Researcher: What surface does the binder cover on this acid phosphatase from Ignavibacteria?

Modeller: The face of a helix and neighbouring loops rich in tyrosine and leucine, mostly through the second of the minibinder's two helices. All structures and binding changes here are computed by a model that judges predicted interfaces, not measured.

Researcher: The target sequence is MKNLKNFFKQVFLTLNLYLLFSLLQISCSPALVNLDTAKDEVAKYYESGQYEEELTEIINDAKEKFSKVDITPNHAVVFDIDETALDNYSAIKRIGFGYDKKYWDEWLEKAEAPAIAKVKELYDFLLNKGFKIVFITGKTDYQYNSTIRNMKSAGYTKFDTIITRSKEEYKLKSAEYKANKRNELTRKGYTIIGCVGDQLTDCVGGNCGIIIKLPNYLYLVE

The starting binder is MKSLLDLTLEELREFKKEVLAQARAYAKAKGFDPDEEDELLRENERFVNFLMAIAYNREEREKR

Co-folded model of the target and the binder:
């Protein structure tokens, strides 16, 4: 079964590469897309200090905005996990900024993604101010236990809940899933005063409060 | 001459729809369920999502 699945994978990838090449040739003989150059520029953004500088500016602004909030006991801030609380950059770079299911599942099971340091700083600041913290992630219910282990090992040890995505919710668009979960939290008595995420889908659909959008040059979800 | 790195975010949205539709049609023709999380469909989607991240961030910088 494994060898047959690998054979179909190779045939399918070849067909997709052919289709991509054909689309590039529609108008004229194209210069080939240099994906290595694009990957090098993304790596430079993350490794040169640019990413850290951009995060620092965003997080300092976020702290100022939240410092002006008159806190009540039910005020909560919602965080995404991947590329927000946890840094998967080394794994994503290792697989060439693509996807390898076996490698990715093993990475998640190891629960070794470090905290994104500036986001951890905001998390600590919010806890010290008395805000409640909730995480809403697109990770599945099957990944709940490994996610809890990783959040603990990365130093995210105090929060009200971590919400994962059920299989029944896979039919929803990401923004709808995230908005539905925030609405459920408000029905439970939370006032969501802020949302922190790397995707616009973390930040739309109501019940967001102060929106803290983090950069992500690795992938866009819509 | 136009490379995938030169496409706008809107052009990449259309490209994504076509790539995923072709991938689903291929999976169905081979007897795979395209509604299961097929590794090959995920690989194609991630590739386009990477291109879209590049285009999105370029266009946001241009607005500033």
């Amino acid at each position: 079964m494994k060898n047959l699945k690998n054979f179909f994978k190779q045939v399918f990838l070849t067909l997709n590469l052919y289709l991509l090449f054909s689309l590039l040739q529609i108008s004229c003989s194209p210069a080939l897309v240099n994906l290595d150059t694009a990957k090098d520029e993304v790596a430079k953004y993350y490794e040169s200090g640019q990413y850290e500088e951009e995060l620092t500016e965003i997080i300092n602004d976020a702290k100022e905005k939240f410092s002006k909030v008159d806190i009540t006991p039910n005020h909560a801030v919602v965080f995404d996990i991947d590329e927000t609380a946890l840094d998967n950059y080394s794994a994503i770079k290792r697989i060439g900024f693509g996807y390898d299911k076996k490698y990715w599942d093993e990475w998640l099971e190891k629960a070794e993604a470090p905290a994104i340091a500036k986001v951890k700083e905001l998390y600590d600041f919010l806890l010290n101010k008395g805000f409640k913290i909730v995480f809403i992630t697109g990770k599945t219910d099957y990944q709940y236990n490994s996610t809890i282990r990783n959040m603990k090992s990365a130093g995210y040890t105090k929060f009200d809940t971590i919400i994962t995505r059920s299989k029944e919710e896979y039919k929803l668009k990401s923004a709808e899933y995230k908005a539905n979960k925030r609405n459920e939290l408000t029905r439970k008595g939370y006032t969501i005063i802020g949302c922190v995420g790397d995707q616009l889908t973390d930040c739309v659909g109501g019940n967001c409060g102060i929106i803290i959008k983090l950069p992500n040059y690795l992938y866009l979800v819509e | 001459m136009k490379s995938l790195l030169d496409l706008t975010l809107e052009e990449l949205r259309e490209f994504k729809k076509e790539v995923l539709a072709q991938a689903r049609a291929y999976a169905k023709a081979k007897g795979f369920d395209p509604d299961e999380e097929d590794e090959l469909l995920r690989e194609n989607e991630r590739f386009v999502n990477f291109l879209m991240a590049i285009a999105y961030n370029r266009e946001e910088r241009e607005k500033r």

The first trial changes the binder's alanine 53 to asparagine, asparagine 57 to leucine and arginine 61 to valine. Ala53 rests against the target's Tyr217, Tyr219 and Leu220, Asn57 hydrogen-bonds to its Asn216 backbone, and Arg61 bonds to its Glu54 and Tyr217. What happens?

Modeller: Computed binding goes down sharply, with no reliable placement, so the start remains the current lead. Crowding at 53 or the lost polar bonds could be responsible.

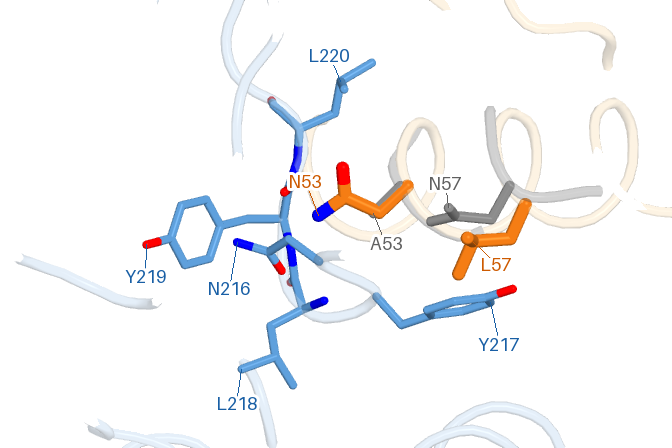
Alanine 53 to asparagine and asparagine 57 to leucine, overlaid on the earlier pose, with old side chains gray, new ones orange and target residues Asn216 to Leu220 blue. These views use one predicted model apiece and draw its polar contacts as dashes; the text follows the consensus of the predictions, so the two can differ.

Researcher: What about leucine 5 to isoleucine, glutamine 22 to lysine and glutamate 39 to isoleucine? Leu5 touches the target's Ala38, Gln22 has no lasting partner, and Glu39 pairs with the target's Lys9.

Modeller: Computed binding holds level, and the lead stays. Ile5 keeps Ala38, Lys22 grazes the target's Leu23, and Ile39 gives up the salt bridge, which seems dispensable.

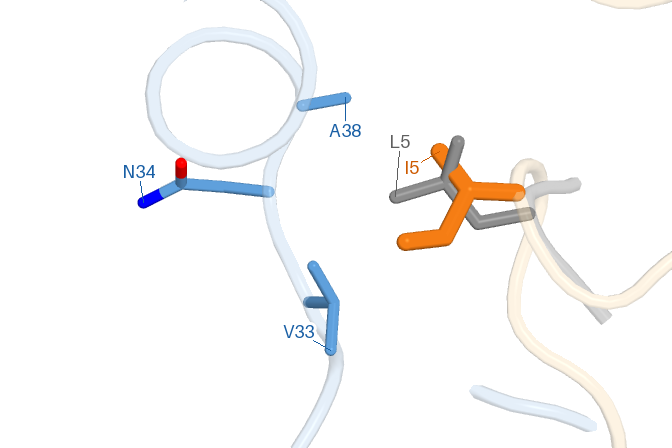
Leucine 5 to isoleucine beside the target's Val33, Asn34 and Ala38.

Researcher: And asparagine 49 to alanine? Asn49, in the second helix, lies against the target's Leu220, and their backbones share a hydrogen bond.

Modeller: A predicted gain, making this the current lead. Ala49 keeps the backbone bond and meets the target's Tyr219, while the binder's Val19 reaches the target's Leu20. Removing a polar amide near an aromatic ring may let the helix settle better.

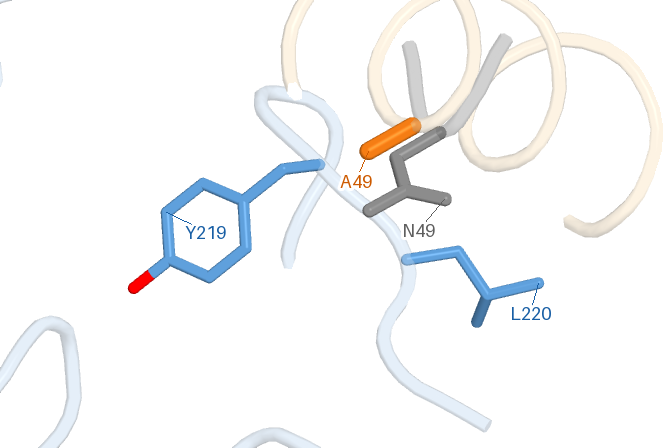
Asparagine 49 to alanine beside the target's Tyr219 and Leu220.

Researcher: Next come glutamate 43 to aspartate, phenylalanine 47 to histidine and phenylalanine 50 to methionine. On the target, Glu43 touches Tyr99, Phe47 touches Leu17, and Phe50 sits among Leu35, Lys39, Val42, Phe97 and Leu218.

Modeller: Computed binding goes up, and all three join the lead. Asp43 hydrogen-bonds to the Tyr99 backbone. His47 meets the target's Leu35 and Gly98 and bonds to its Lys39 and Gly96 backbone. Met50 fills much the same pocket, trading Leu35 for Ala38. New hydrogen bonds and a flexible pocket filler could both help, but the credit cannot be divided.

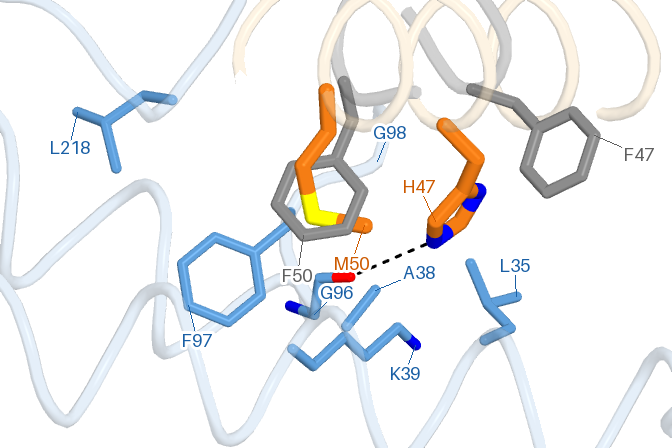
Phenylalanine 50 to methionine and phenylalanine 47 to histidine amid the target's Leu35, Lys39, Gly96 and Phe97.

Researcher: What of lysine 2 to leucine with methionine 50 to tyrosine? Lys2 has no regular partner, and Met50 occupies that pocket.

Modeller: The predicted loss is large, leaving no trustworthy pose, and both are dropped. Tyr50 is the likelier cause. Phenylalanine fits there in earlier designs, so the added hydroxyl may lack room or a partner.

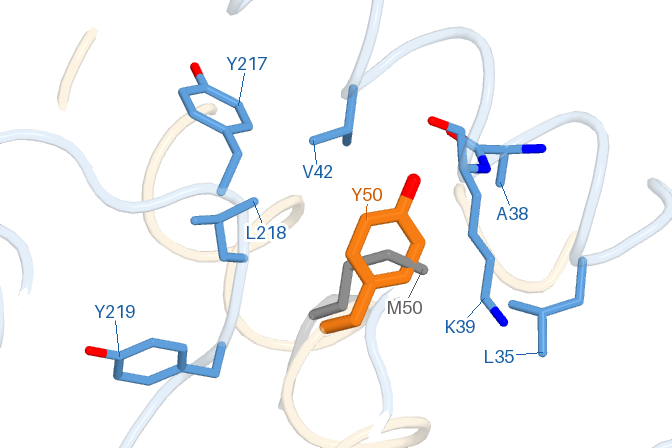
Methionine 50 to tyrosine among the target's Ala38, Lys39, Val42 and Leu218.

Researcher: Then serine 3 to leucine, leucine 4 to phenylalanine and arginine 13 to lysine? Ser3 and Leu4, in the opening loop, hydrogen-bond to the target's Asn34, and Arg13 forms a salt bridge with its Glu222.

Modeller: Computed binding is essentially unchanged, so none is kept. Leu3 finds the target's Pro30, and Phe4 adds its Ala31 while holding Asn34. Lys13 only brushes Glu222, but the binder's Lys16 takes over the bridge, perhaps compensating.

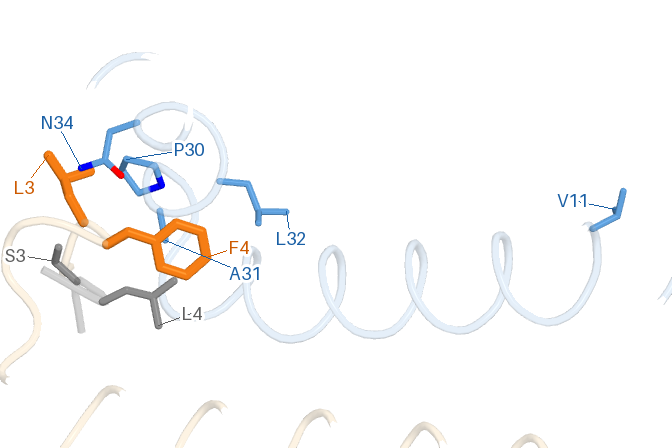
Leucine 4 to phenylalanine and serine 3 to leucine near the target's Pro30, Ala31 and Asn34.

Researcher: How do glutamate 14 to methionine and arginine 46 to glutamine fare? Glu14 is unengaged, and Arg46 lies against the target's Gly98.

Modeller: Neither a predicted gain nor a loss, and the lead stands. Met14 stays unengaged and Gln46 keeps Gly98, suggesting that this contact needs no positive charge.

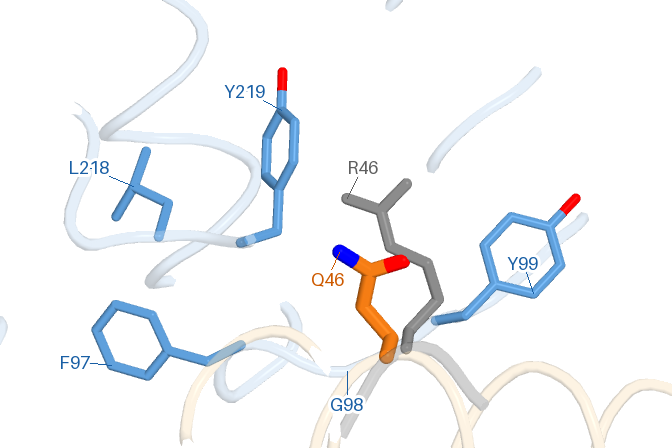
Arginine 46 to glutamine beside the target's Gly98, Tyr99 and Tyr219.

Researcher: Consider arginine 24 to lysine and glutamate 39 to glutamine. Arg24 has no stable contact, while Glu39 now bonds to the target's Lys101 backbone, near its Asp100.

Modeller: Computed binding goes up, and both enter the lead. The pose shifts, and Gln39 lies against the target's Tyr99, bonding to its backbone and that of Lys101. A neutral amide plausibly relieves repulsion from Asp100 while adding a hydrogen-bond donor. Lys24 remains unengaged, though its contribution is not separated out.

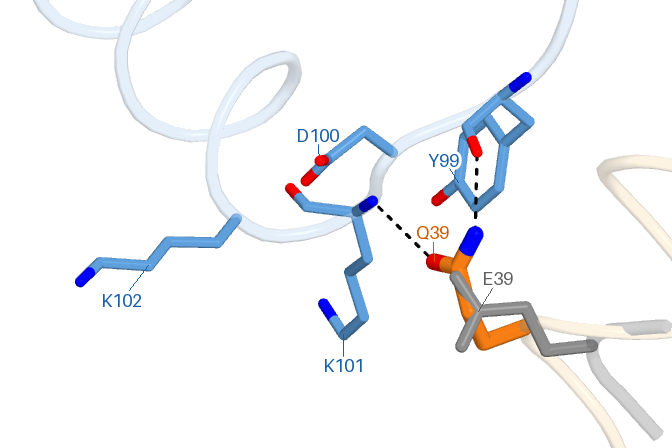
Glutamate 39 to glutamine beside the target's Tyr99, Asp100 and Lys101.

Researcher: What about leucine 5 to isoleucine, this time with glutamate 18 to methionine? Leu5 touches the target's Thr37 and Ala38, and Glu18 has no consistent partner.

Modeller: No real change in computed binding, so the lead is retained. In a shifted pose, Ile5 keeps only Ala38 and Met18 finds no partner. Either hydrophobic shape seems adequate at 5.

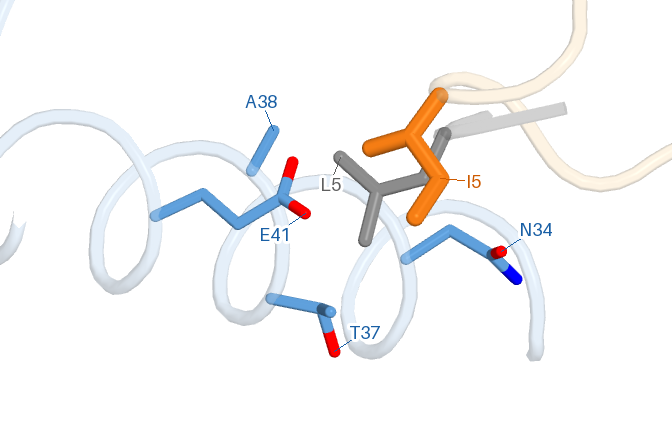
Leucine 5 to isoleucine near the target's Thr37 and Ala38.

Researcher: And leucine 4 to alanine, arginine 13 to leucine and leucine 51 to arginine? Leu4 skims the target's Asn34 and Leu35, Arg13 pairs with its Glu222, and Leu51 grazes its Ala38.

Modeller: These bring a large predicted loss and are discarded. The binder has no dependable placement. A shrunken side chain at 4, a lost salt bridge or a new charge beside the target's helix could each contribute.

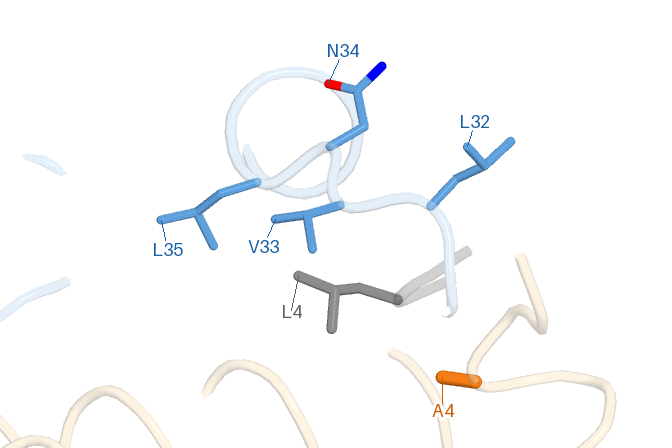
Leucine 4 to alanine, overlaid on the earlier pose, near the target's Asn34 and Leu35.

Researcher: Take serine 3 to glycine and glutamine 22 to alanine. Neither old residue holds a lasting contact in this lead.

Modeller: Computed binding stays about where it is, as does the lead. The pose moves, with Gly3 brushing the target's Asn34 and Ala22 meeting its Leu20. These contacts appear peripheral.

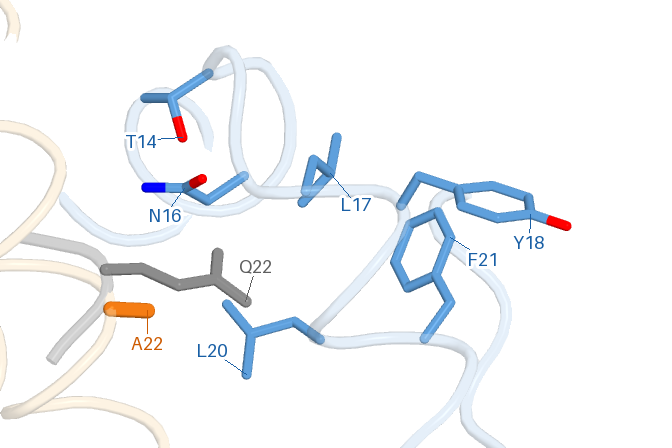
Glutamine 22 to alanine near the target's Leu17, Leu20 and Phe21.

Researcher: What follows from leucine 4 to alanine with arginine 46 to glutamate? Leu4 lightly touches the target's Asn34 and Leu35, and Arg46 rests on its Gly98 and Tyr219.

Modeller: Computed binding goes down steeply, no convincing pose emerges, and neither is kept. Since glutamine is tolerated at 46, negative charge near the target's Glu222 may be the trouble, but Ala4 is also a suspect.

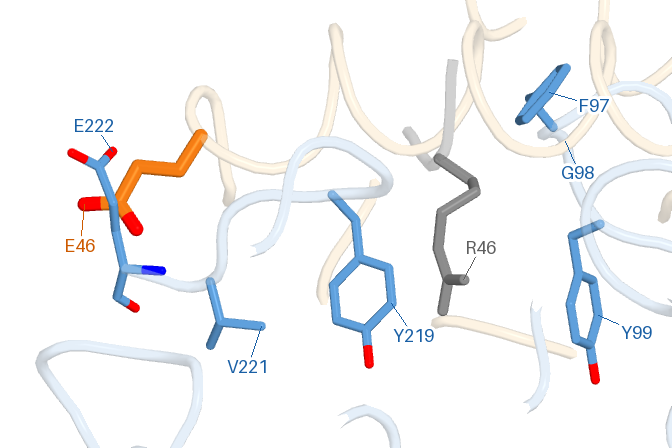
Arginine 46 to glutamate, overlaid on the earlier pose, near the target's Gly98, Tyr219 and Glu222.

Researcher: And leucine 4 to glutamine with alanine 53 to isoleucine? Leu4 has those same light contacts, and Ala53 nestles against the target's Tyr217, Tyr219 and Leu220.

Modeller: The predicted loss is heavy and the placement uncertain, so the lead stays. Both larger residues at 53 accompany steep losses, suggesting tight space. Yet so does every replacement of Leu4 except phenylalanine, so hydrophobic bulk there may matter too.

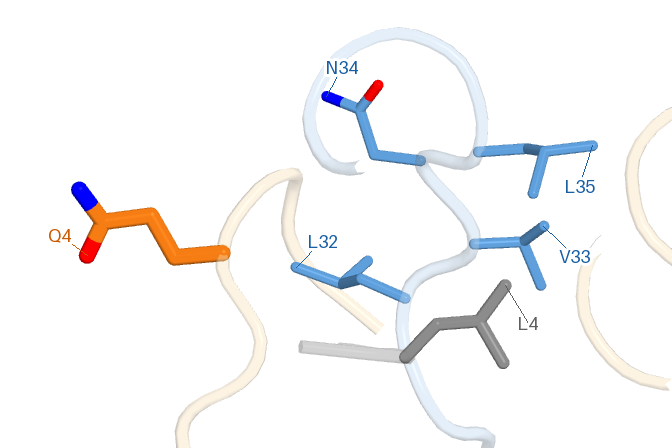
Leucine 4 to glutamine, overlaid on the earlier pose, near the target's Asn34 and Leu35.

Researcher: How about glutamine 22 to alanine, alanine 49 to lysine and arginine 61 to lysine? Gln22 is unengaged, Ala49 meets the target's Tyr219 and Leu220 backbone, and Arg61 skims its Tyr217.

Modeller: Computed binding hardly moves, and none is adopted. With the pose shifted, Ala22 grazes the target's Leu20 and Lys61 bonds to its Glu54 and Tyr217. Lys49 preserves alanine's contacts, so small size alone probably does not explain the earlier predicted gain at 49.

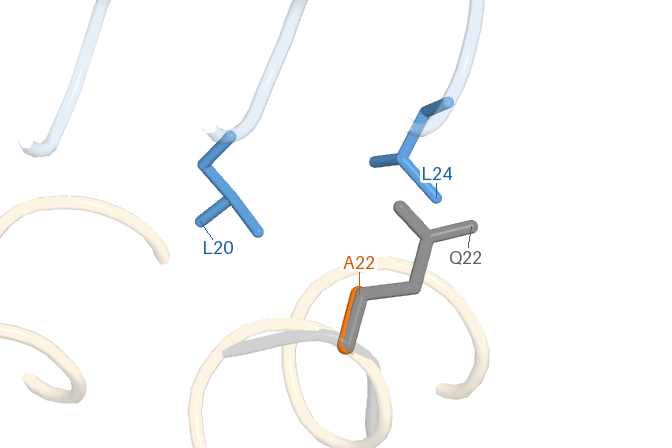
Glutamine 22 to alanine near the target's Leu20 and Leu24, with the old binder overlaid on the new pose.

Researcher: What about glutamate 18 to valine and tyrosine 56 to tryptophan? Glu18 has no regular contact, and Tyr56 covers the target's Leu200 and Leu220.

Modeller: Level computed binding leaves the lead in place. The pose shifts, Val18 stays unengaged, and Trp56 covers both leucines and reaches the target's Lys213. Either ring appears sufficient.

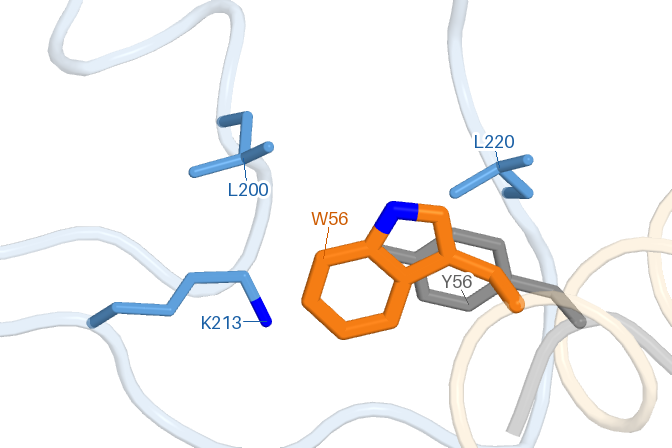
Tyrosine 56 to tryptophan beside the target's Leu200, Lys213 and Leu220.

Researcher: And methionine 1 to valine, lysine 30 to asparagine and methionine 50 to tyrosine? Only Met50 has firm contacts, with the target's Ala38, Lys39, Val42 and Phe97.

Modeller: Computed binding goes far down, with no credible pose, and the changes are set aside. Tyr50 again accompanies a collapse alongside changes away from the interface, strengthening the inference that this pocket disfavors it.

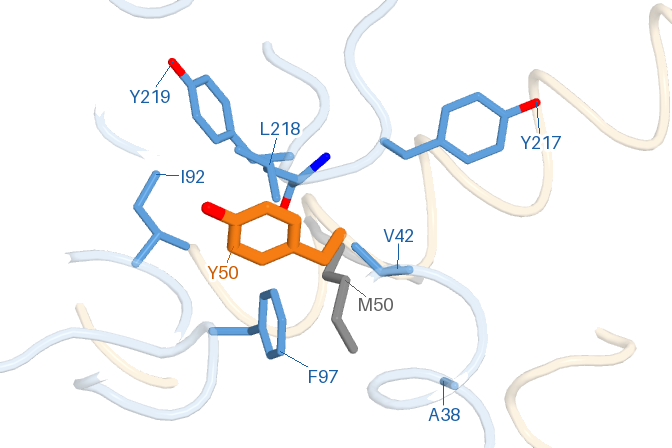
Methionine 50 to tyrosine, overlaid on the earlier pose, among the target's Ala38, Val42 and Phe97.

Researcher: Which design is best overall?

Modeller: The lead carrying Lys24, Gln39, Asp43, His47, Ala49 and Met50, with a confidently modelled interface and a large predicted gain over the start. Its sequence is MKSLLDLTLEELREFKKEVLAQAKAYAKAKGFDPDEEDQLLRDNERHVAMLMAIAYNREEREKR

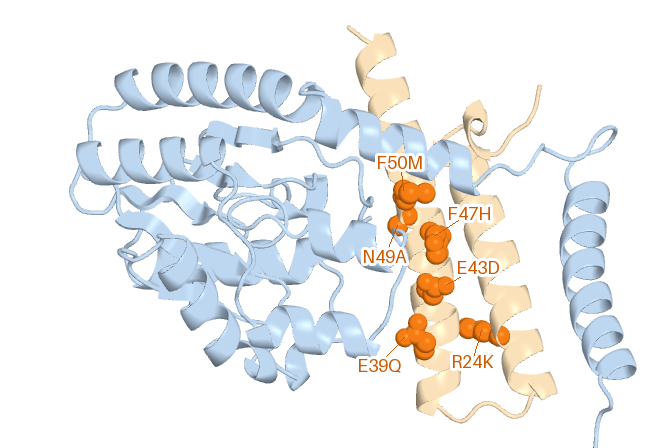
The whole final complex, target pale blue and binder pale orange, with side chains that differ from the start as orange spheres.

Researcher: So what does this target want from a binder?

Modeller: The predictions favor a helix with methionine at 50 against the target's Val42 and Phe97, alanine at 53 against its tyrosines, and an aromatic ring at 56 over its Leu200 and Leu220. Alanine or lysine suits 49, where the backbone bonds to Leu220. They favor polar residues bonding to the target's loop backbone: Gln39, Asp43 and His47 along Gly96 to Lys101, and Asn57 at Asn216. Hydrophobic residues at binder positions 4 and 5, and a positive charge facing the target's Glu222, look worth keeping.

They argue against tyrosine at 50 and, less certainly because changes come together, against bulk at 53, negative charge at 39 or 46, and small or polar residues at 4.